User: The target is the transcriptional activator HlyU from Alphaproteobacteria: MSLFSKLFGGGGGGKSAAPQPVEYNGFHIIPEPMGADGGFRLAARIEREVNGETRSHHLIRADVIRDKAEAEKAAIEKAKQMIDQQGERIFD

The starting nanobody, numbered sequentially rather than by an antibody scheme, is: EVQLVESGGRLVRTGGSLRLSCAASGFTDSIISMGWFRQAPGKEREVVAARNLRLDAIWHADFVKGRFTISRDNAKNTVYLQMNSLKPEDTAVYYCAAEADIRSGGGYIVALYWGQGTQVTVSS

Structure prediction before any mutation:
């Protein structure tokens, strides 16, 4: 997980409104709900440390969900499905 | 490439206030987060405050809580550090930093970029 992502993800001694990152199969899933009419667009950044580099993929879906927490959960579930199907090819 | 330019560091008295600016240029649409670090002589660089520009989330270190505030210009990739109630221990070189998604091969990596730093000196 990137340096700044760690700060927003928890107990760094500061306050943050950012969603908690989820670790899944060696990947870090960072929900990034995007404001849209009627709610929040499902989005997440998927990160993995590979040879000292932070590889990333930005998952963005067309789906909009009114409740922010539900949008975050749905983005996490979509990210897990992509990781299950593609593994590290998600970064290709 | 992302380039960062800090400004605003100067000498101020204890209890004073100062605002630092950091302007980003280059591939600024790739920027995920921007923040401020500082390094006092003989000490390690430490994070002061950060802002996730995509989530509009803000983080401040406990040692500056209530005294420093990170903010941004809505129309530009510029972040500010408002520094109030300054103390001599706040004396340091202040660095702007940014993390950005950049293309690497067929995919993306998260890269960290640094400015040149701006000196803040707080006198008794």
């Amino acid at each position: 997980m990137s340096l700044f992502s760690k700060l927003f993800g928890g107990g760094g001694g500061g306050k943050s409104a950012a969603p908690q990152p989820v670790e899944y199969n060696g990947f870090h899933i960072i929900p990034e709900p995007m404001g849209a009419d009627g709610g929040f667009r499902l989005a997440a950044r998927i990160e993995r440390e590979v040879n000292g580099e932070t590889r990333s993929h930005h998952l963005i879906r067309a789906d909009v969900i009114r409740d922010k927490a539900e949008a975050e959960k749905a983005a996490i579930e979509k990210a897990k499905q992509m990781i299950d199907q593609q593994g590290e090819r998600i970064f290709d | 490439e992302v380039q960062l330019v800090e400004s605003g560091g100067r000498l101020v008295r204890t209890g004073g206030s100062l605002r630092l600016s950091c302007a980003a240029s280059g591939f600024t649409d790739s920027i995920i987060s921007m923040g401020w670090f500082r390094q006092a002589p003989g000490k390690e660089r430490e994070v002061v405050a950060a802002r996730n520009l995509r989530l509009d989330a803000i983080w401040h270190a406990d040692f500056v809580k209530g005294r420093f505030t990170i903010s941004r210009d809505n129309a530009k990739n510029t972040v500010y550090l408002q520094m109030n109630s300054l103390k001599p221990e706040d004396t340091a070189v202040y660095y702007c930093a940014a993390e950005a998604d950049i293309r690497s091969g067929g995919g993306y990596i998260v890269a960290l970029y640094w400015g040149q730093g701006t000196q803040v000196t707080v006198s008794s």

Advisor: All structures and binding changes here are computed predictions, unconfirmed by measurement.

User: The first trial is M34W+V110W. The binder's Met34, in CDR1, grazes target Phe4; Val110, in CDR3, rests against target Ser2 and Thr54, sharing a backbone hydrogen bond with Thr54. Weaker or stronger?

Advisor: Weaker, by prediction, so the starting design remains the reference, our best so far. No reliable pose emerges. Either tryptophan may be too bulky, but their effects cannot be separated.

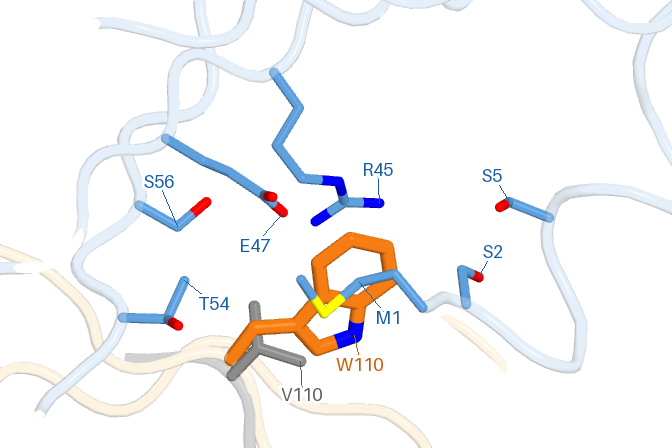
V110W near target Ser2 and Thr54, with the old side chain gray, the new one orange and target residues blue. Here and below, any dashes link polar atoms that lie close in one sampled model; the text goes by what most predictions agree on, which may be fewer bonds.

User: The binder's Glu99, in CDR3, touches target Ser2, Leu3 and Phe4, hydrogen-bonding to the serine and the backbone of the other two. Does E99M strengthen binding?

Advisor: No, predicted binding gets weaker. The new contacts are uncertain, but methionine probably cannot reproduce the carboxylate's hydrogen bonds.

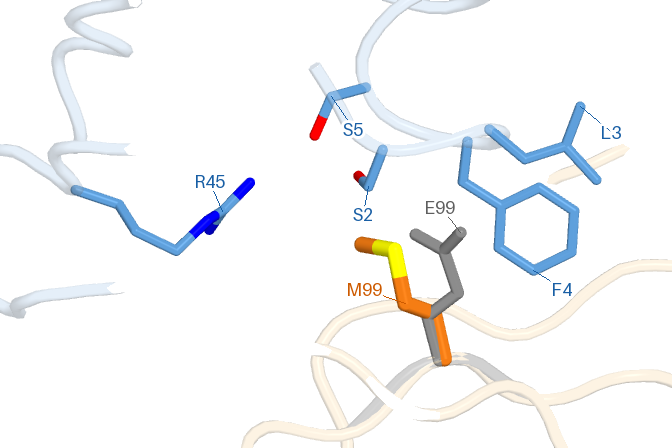
E99M overlaid on the reference pose, beside target Ser2, Leu3 and Phe4.

User: Gly107, in CDR3, brushes target Phe91 and Asp92. Is G107E an improvement or a regression?

Advisor: A predicted regression, with no dependable structure. A negative charge may be unwelcome so close to target Asp92.

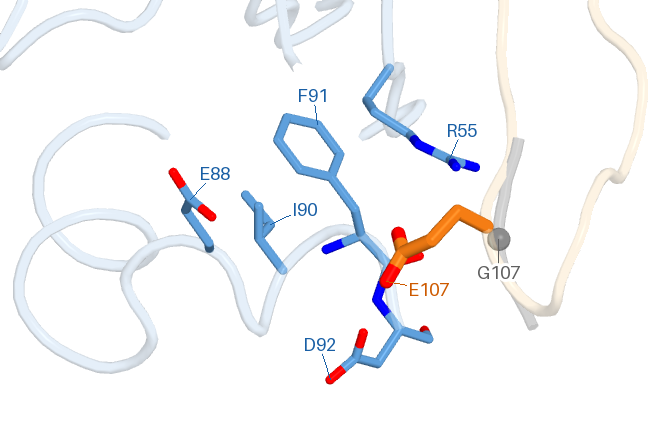
G107E on the reference pose, near target Arg55, Phe91 and Asp92.

User: Asp101, also in CDR3, hydrogen-bonds to target Ser56. Does D101L help or hurt?

Advisor: It hurts predicted binding. The pose is unresolved, but leucine's side chain cannot hydrogen-bond and probably suits this polar spot poorly.

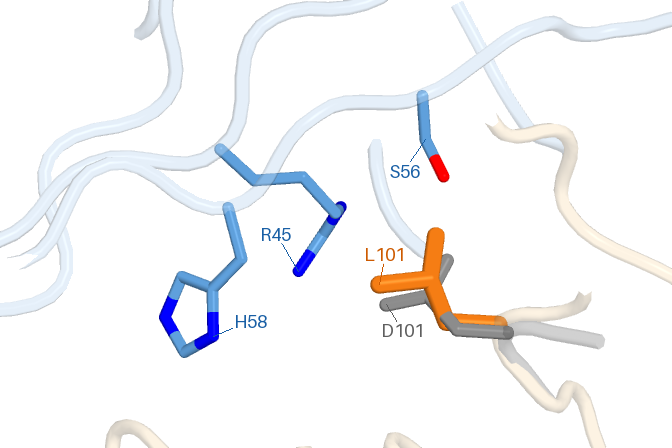
D101L on the reference pose, with target Arg45, Ser56 and His58.

User: Ala97, at the base of CDR3, just reaches target Phe4. Is the binder weaker or stronger with A97I?

Advisor: Weaker, as computed. Its placement is uncertain, though a branched side chain may need more room than this position offers.

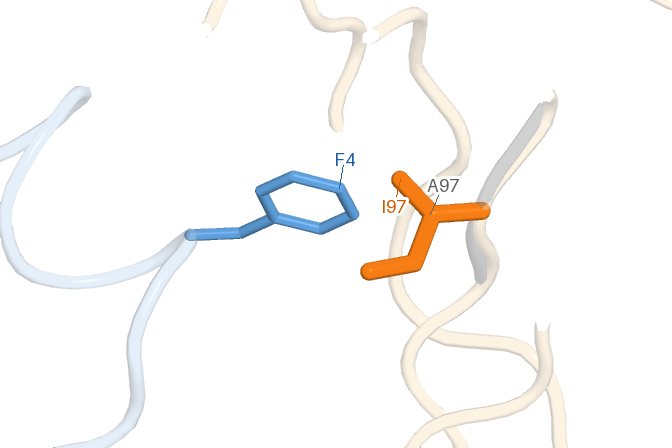
A97I overlaid on the reference pose, beside target Phe4.

User: Does V110S strengthen binding, replacing the binder's valine against target Ser2 and Thr54?

Advisor: No, binding is expected to weaken, and no clear pose results. Serine can still make backbone hydrogen bonds, so the loss may lie in valine's packing or its preference for an extended strand.

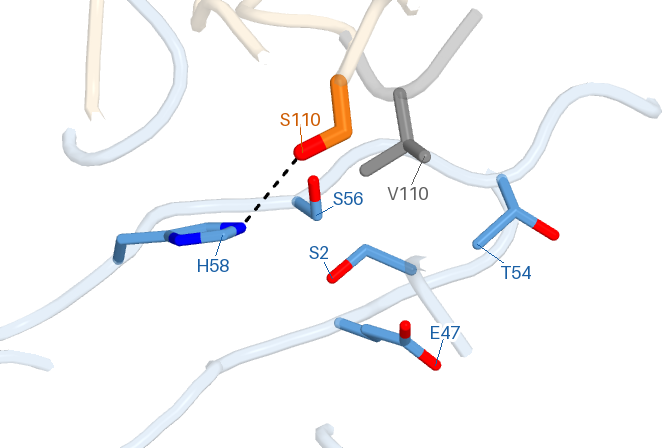
V110S with target Ser2, Glu47 and Thr54.

User: Next is A50G+Y108V. Ala50, in CDR2, sits against target Phe4 and Phe8, while Tyr108, in CDR3, pairs backbones with target Ser56. Improvement or regression?

Advisor: A predicted regression, without trustworthy contacts. Removing alanine's methyl group could loosen the aromatic packing, but either replacement might be responsible.

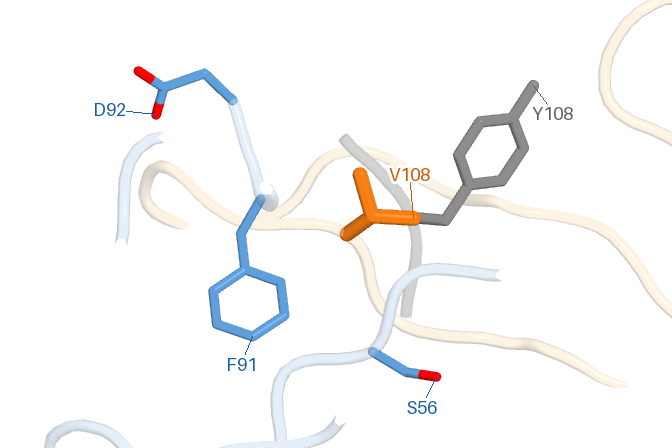
Y108V with target Ser56, Phe91 and Asp92.

User: Asn52, in CDR2, lies against target Phe8. Does N52I help or hurt?

Advisor: It hurts in the prediction, which settles on no pose. Despite the aromatic neighbour, this site may disfavor a branched, wholly nonpolar side chain.

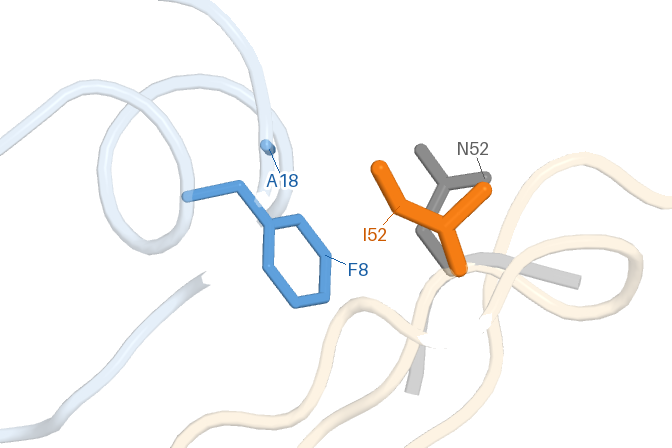
N52I on the reference pose, near target Phe8 and Ala18.

User: Ile58, in CDR2, only skims target Phe8, Lys15 and Ser16. Weaker or stronger with I58T?

Advisor: Neither: predicted binding is about the same, and the reference keeps isoleucine. Threonine makes the same faint contacts, suggesting this side chain contributes little.

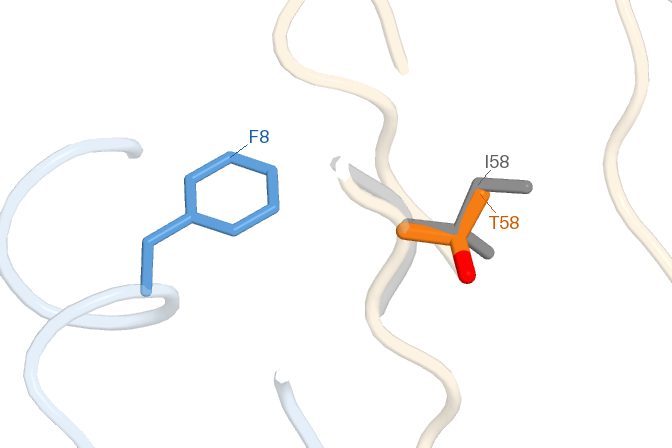
I58T beside target Phe8.

User: G35D+I58L changes that same isoleucine along with CDR1's Gly35, which grazes target Phe4. Does it strengthen binding?

Advisor: No, predicted binding gets far weaker, with no credible pose. Since position 58 tolerates threonine, a charge crowded against target Phe4 is the likelier cause, though neither replacement is tested alone.

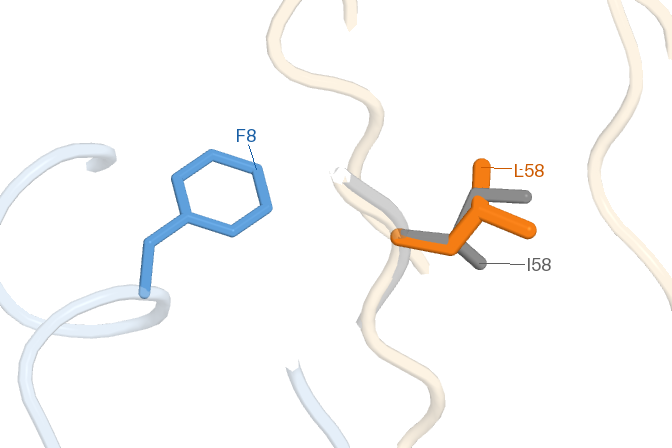
I58L overlaid on the reference pose, beside target Phe8.

User: E99F+G107A replaces the glutamate bonded to target Ser2, Leu3 and Phe4, and the glycine near target Phe91 and Asp92. Is it an improvement or a regression?

Advisor: A computed regression, with the contacts undetermined. Losing the glutamate's hydrogen bonds would fit the E99M result, although the alanine may also contribute.

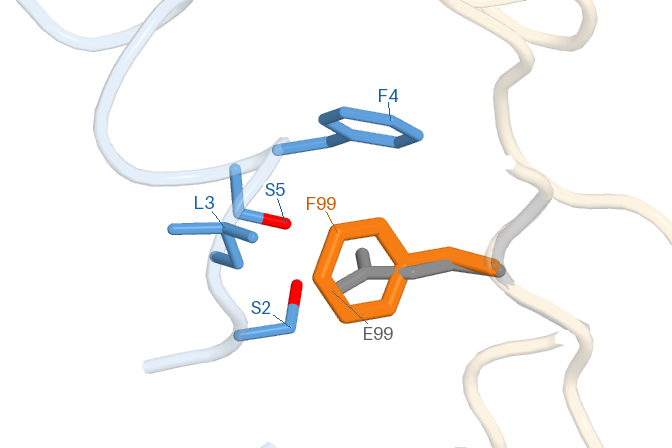
E99F on the reference pose, with target Ser2, Leu3 and Phe4.

User: Back at the binder's Ala97, on the edge of target Phe4, does A97L help or hurt?

Advisor: It hurts modelled binding and leaves the pose in doubt. Both leucine and isoleucine do worse than alanine, which suggests space is tight.

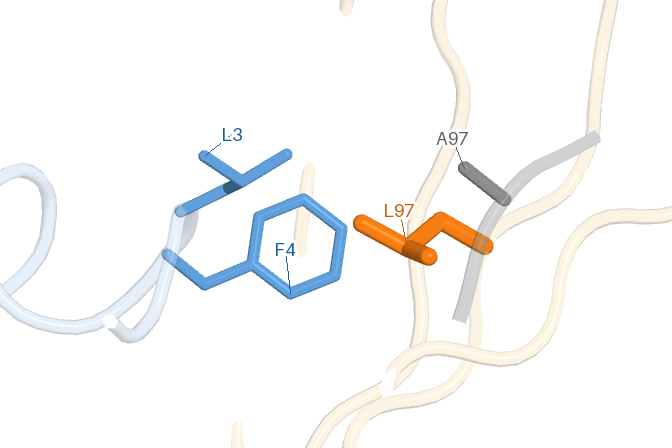
A97L with target Leu3 and Phe4.

User: N52R replaces the binder's asparagine against target Phe8. Weaker or stronger?

Advisor: Far stronger, by prediction, and this becomes the reference. Arg52 keeps the contact with target Phe8 and also meets target Glu32, forming a salt bridge. A long stem with a charged tip probably serves both neighbours, as isoleucine cannot.

Elsewhere, binder Ser33 reaches target Phe8, and binder Asp101 gains a salt bridge to target Arg45. Binder Arg54 loses its own bridge to Glu32 but escapes the like charge of Arg45, while binder Leu55 leaves target Pro19.

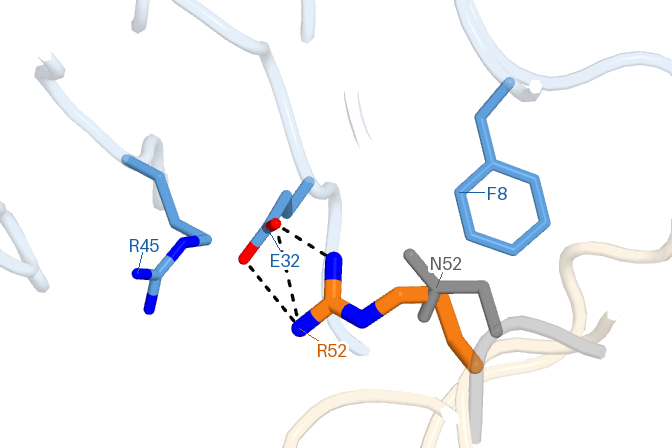
N52R with target Phe8, Glu32 and Arg45.

User: Leu55, in CDR2, now rests on target Glu32. Does L55I strengthen binding?

Advisor: Yes, it strengthens predicted binding and joins N52R in the reference. Ile55 touches target Pro19, Glu32, Pro33 and Met34, so its shape seems to fit this largely nonpolar patch better. Binder Arg54 regains its salt bridge and lies against target Glu32 and Met34. Binder Ser33 loses target Phe8, and Arg52 keeps its bridge to Glu32 without the close packing.

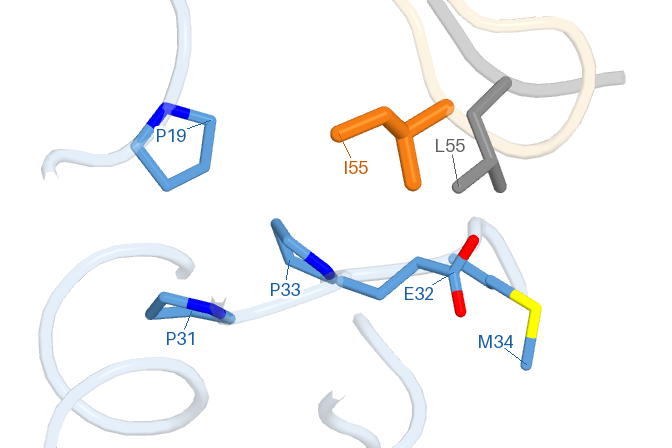
L55I among target Pro19, Glu32, Pro33 and Met34.

User: The binder's Glu99 still hydrogen-bonds to target Ser2 and the backbone of Leu3 and Phe4, and leans on Phe4. Is E99Y an improvement or a regression?

Advisor: A large predicted regression. No pose is reliable, but a bulky, neutral ring is probably a poor substitute for the carboxylate.

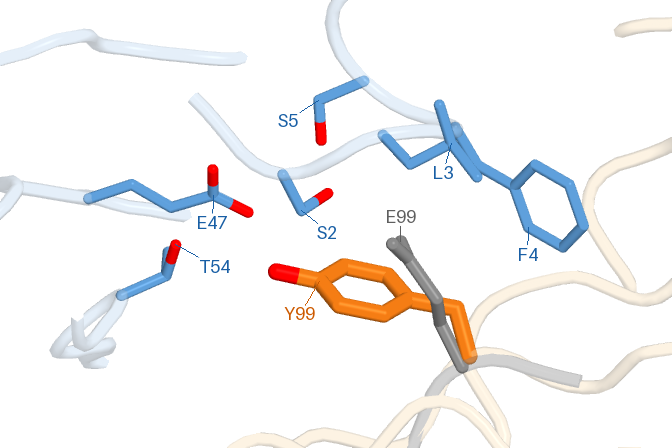
E99Y on the reference pose, near target Ser2, Leu3 and Phe4.

User: Does E99V, at that same hydrogen-bonding glutamate, help or hurt?

Advisor: It hurts predicted binding greatly. The geometry is unclear, though short, nonpolar valine would presumably leave the target's backbone amides without a partner.

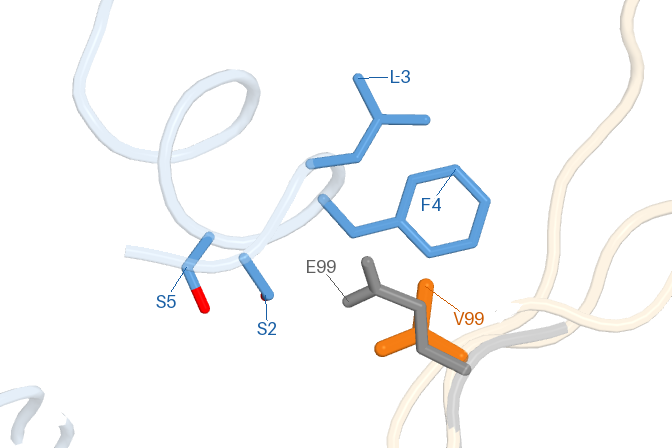
E99V on the reference pose, beside target Ser2, Leu3 and Phe4.

User: E99G+V110I changes that glutamate and the binder's valine against target Ser2 and Thr54. Weaker or stronger?

Advisor: Far weaker, as computed, with no settled pose. Removing the carboxylate could explain it, but the isoleucine's share is unknown.

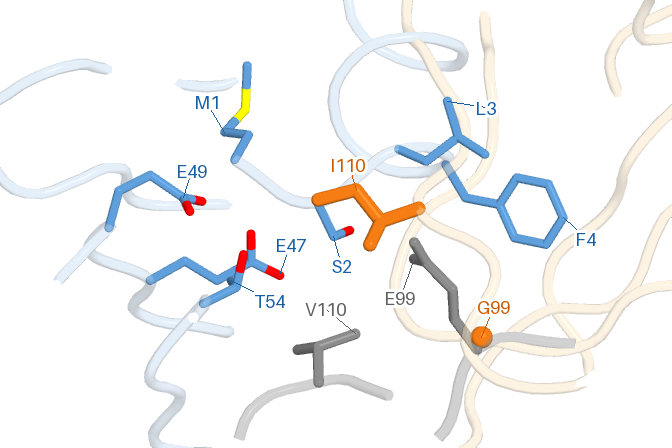
E99G+V110I on the reference pose, with target Ser2, Phe4 and Thr54.

User: In CDR3, Gly107 now brushes only target Phe91, and Ala111 has no consistent target contact. Does G107K+A111R strengthen binding?

Advisor: Yes, predicted binding strengthens, and both replacements enter the reference. Lys107 forms a salt bridge with target Asp92 and lies along Phe91 and Arg55, despite the latter's like charge. Binder Tyr108 gains a backbone hydrogen bond to target Phe91, while Arg111 makes no lasting contact. The new bridge is a plausible cause, consistent with G107E doing worse, but this trial isolates neither replacement.

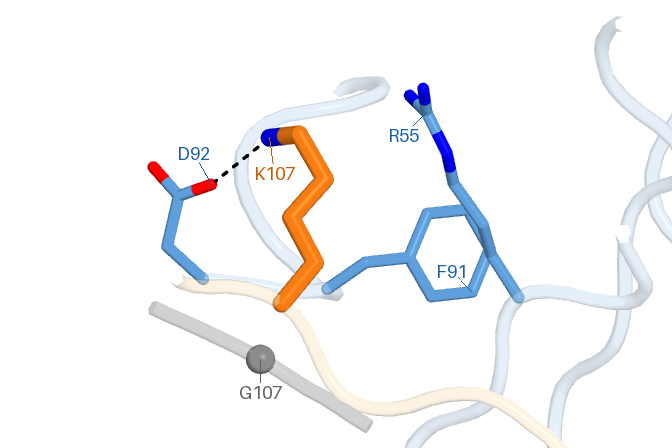
G107K with target Arg55, Phe91 and Asp92.

User: Binder Glu99 retains its bonds to target Ser2, Leu3 and Phe4. Is E99H an improvement or a regression over this reference?

Advisor: A large predicted regression. His99 touches target Phe4 but makes none of those hydrogen bonds, and binder Ile55 loses target Pro19, Pro33 and Met34. This suggests that the glutamate helps seat the wider interface.

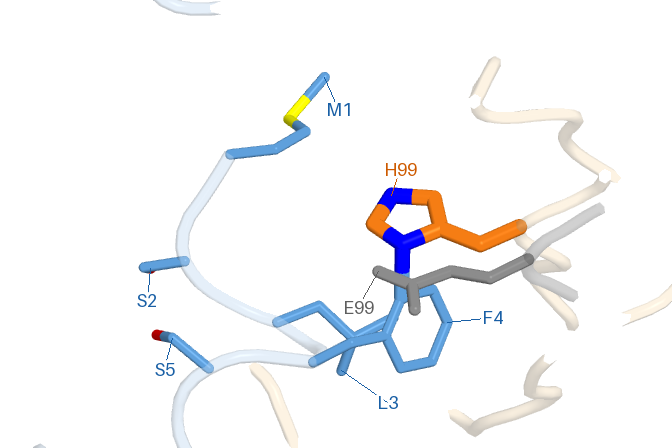
E99H with target Ser2, Leu3 and Phe4.

User: Which design is best overall?

Advisor: The one carrying N52R+L55I+G107K+A111R, which has a confidently modelled interface and far better predicted binding than the start: EVQLVESGGRLVRTGGSLRLSCAASGFTDSIISMGWFRQAPGKEREVVAARRLRIDAIWHADFVKGRFTISRDNAKNTVYLQMNSLKPEDTAVYYCAAEADIRSGGKYIVRLYWGQGTQVTVSS

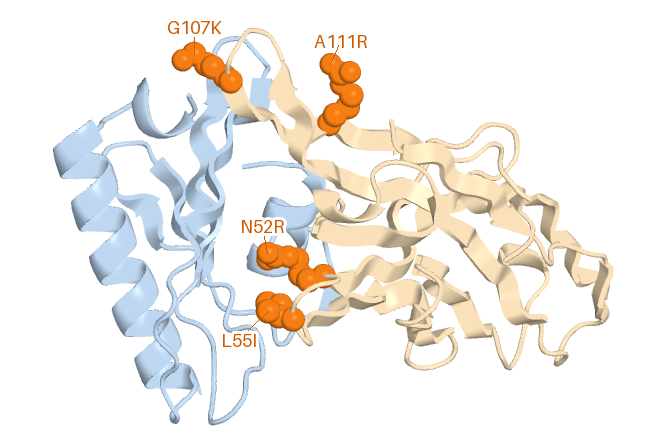
The whole final complex, with the target pale blue, the binder pale orange and side chains that differ from the start as orange spheres.

User: What does this target want from a binder?

Advisor: The predictions favor glutamate at binder position 99, hydrogen-bonding to target Ser2 and the backbone of Leu3 and Phe4. Nearby, the binder's Phe37, Val47, Ala50, Ala57 and Trp59 provide nonpolar cover for the target's Leu3, Phe4, Leu7 and Phe8.

In CDR2, they favor Arg52, spanning target Phe8 and Glu32, and Ile55 against the target's proline and methionine patch. In CDR3, they favor Asp101 facing target Arg45 and Ser56, backbone pairing through Tyr108 and Val110, and Lys107 near target Asp92, tested only alongside Arg111.

They disfavor every tested replacement of binder Glu99, larger aliphatic residues at 97, isoleucine at 52, leucine at 101, glutamate at 107 and serine at 110. Aspartate at 35 and tryptophan at 34 or 110 also look risky, though that evidence comes only from paired replacements.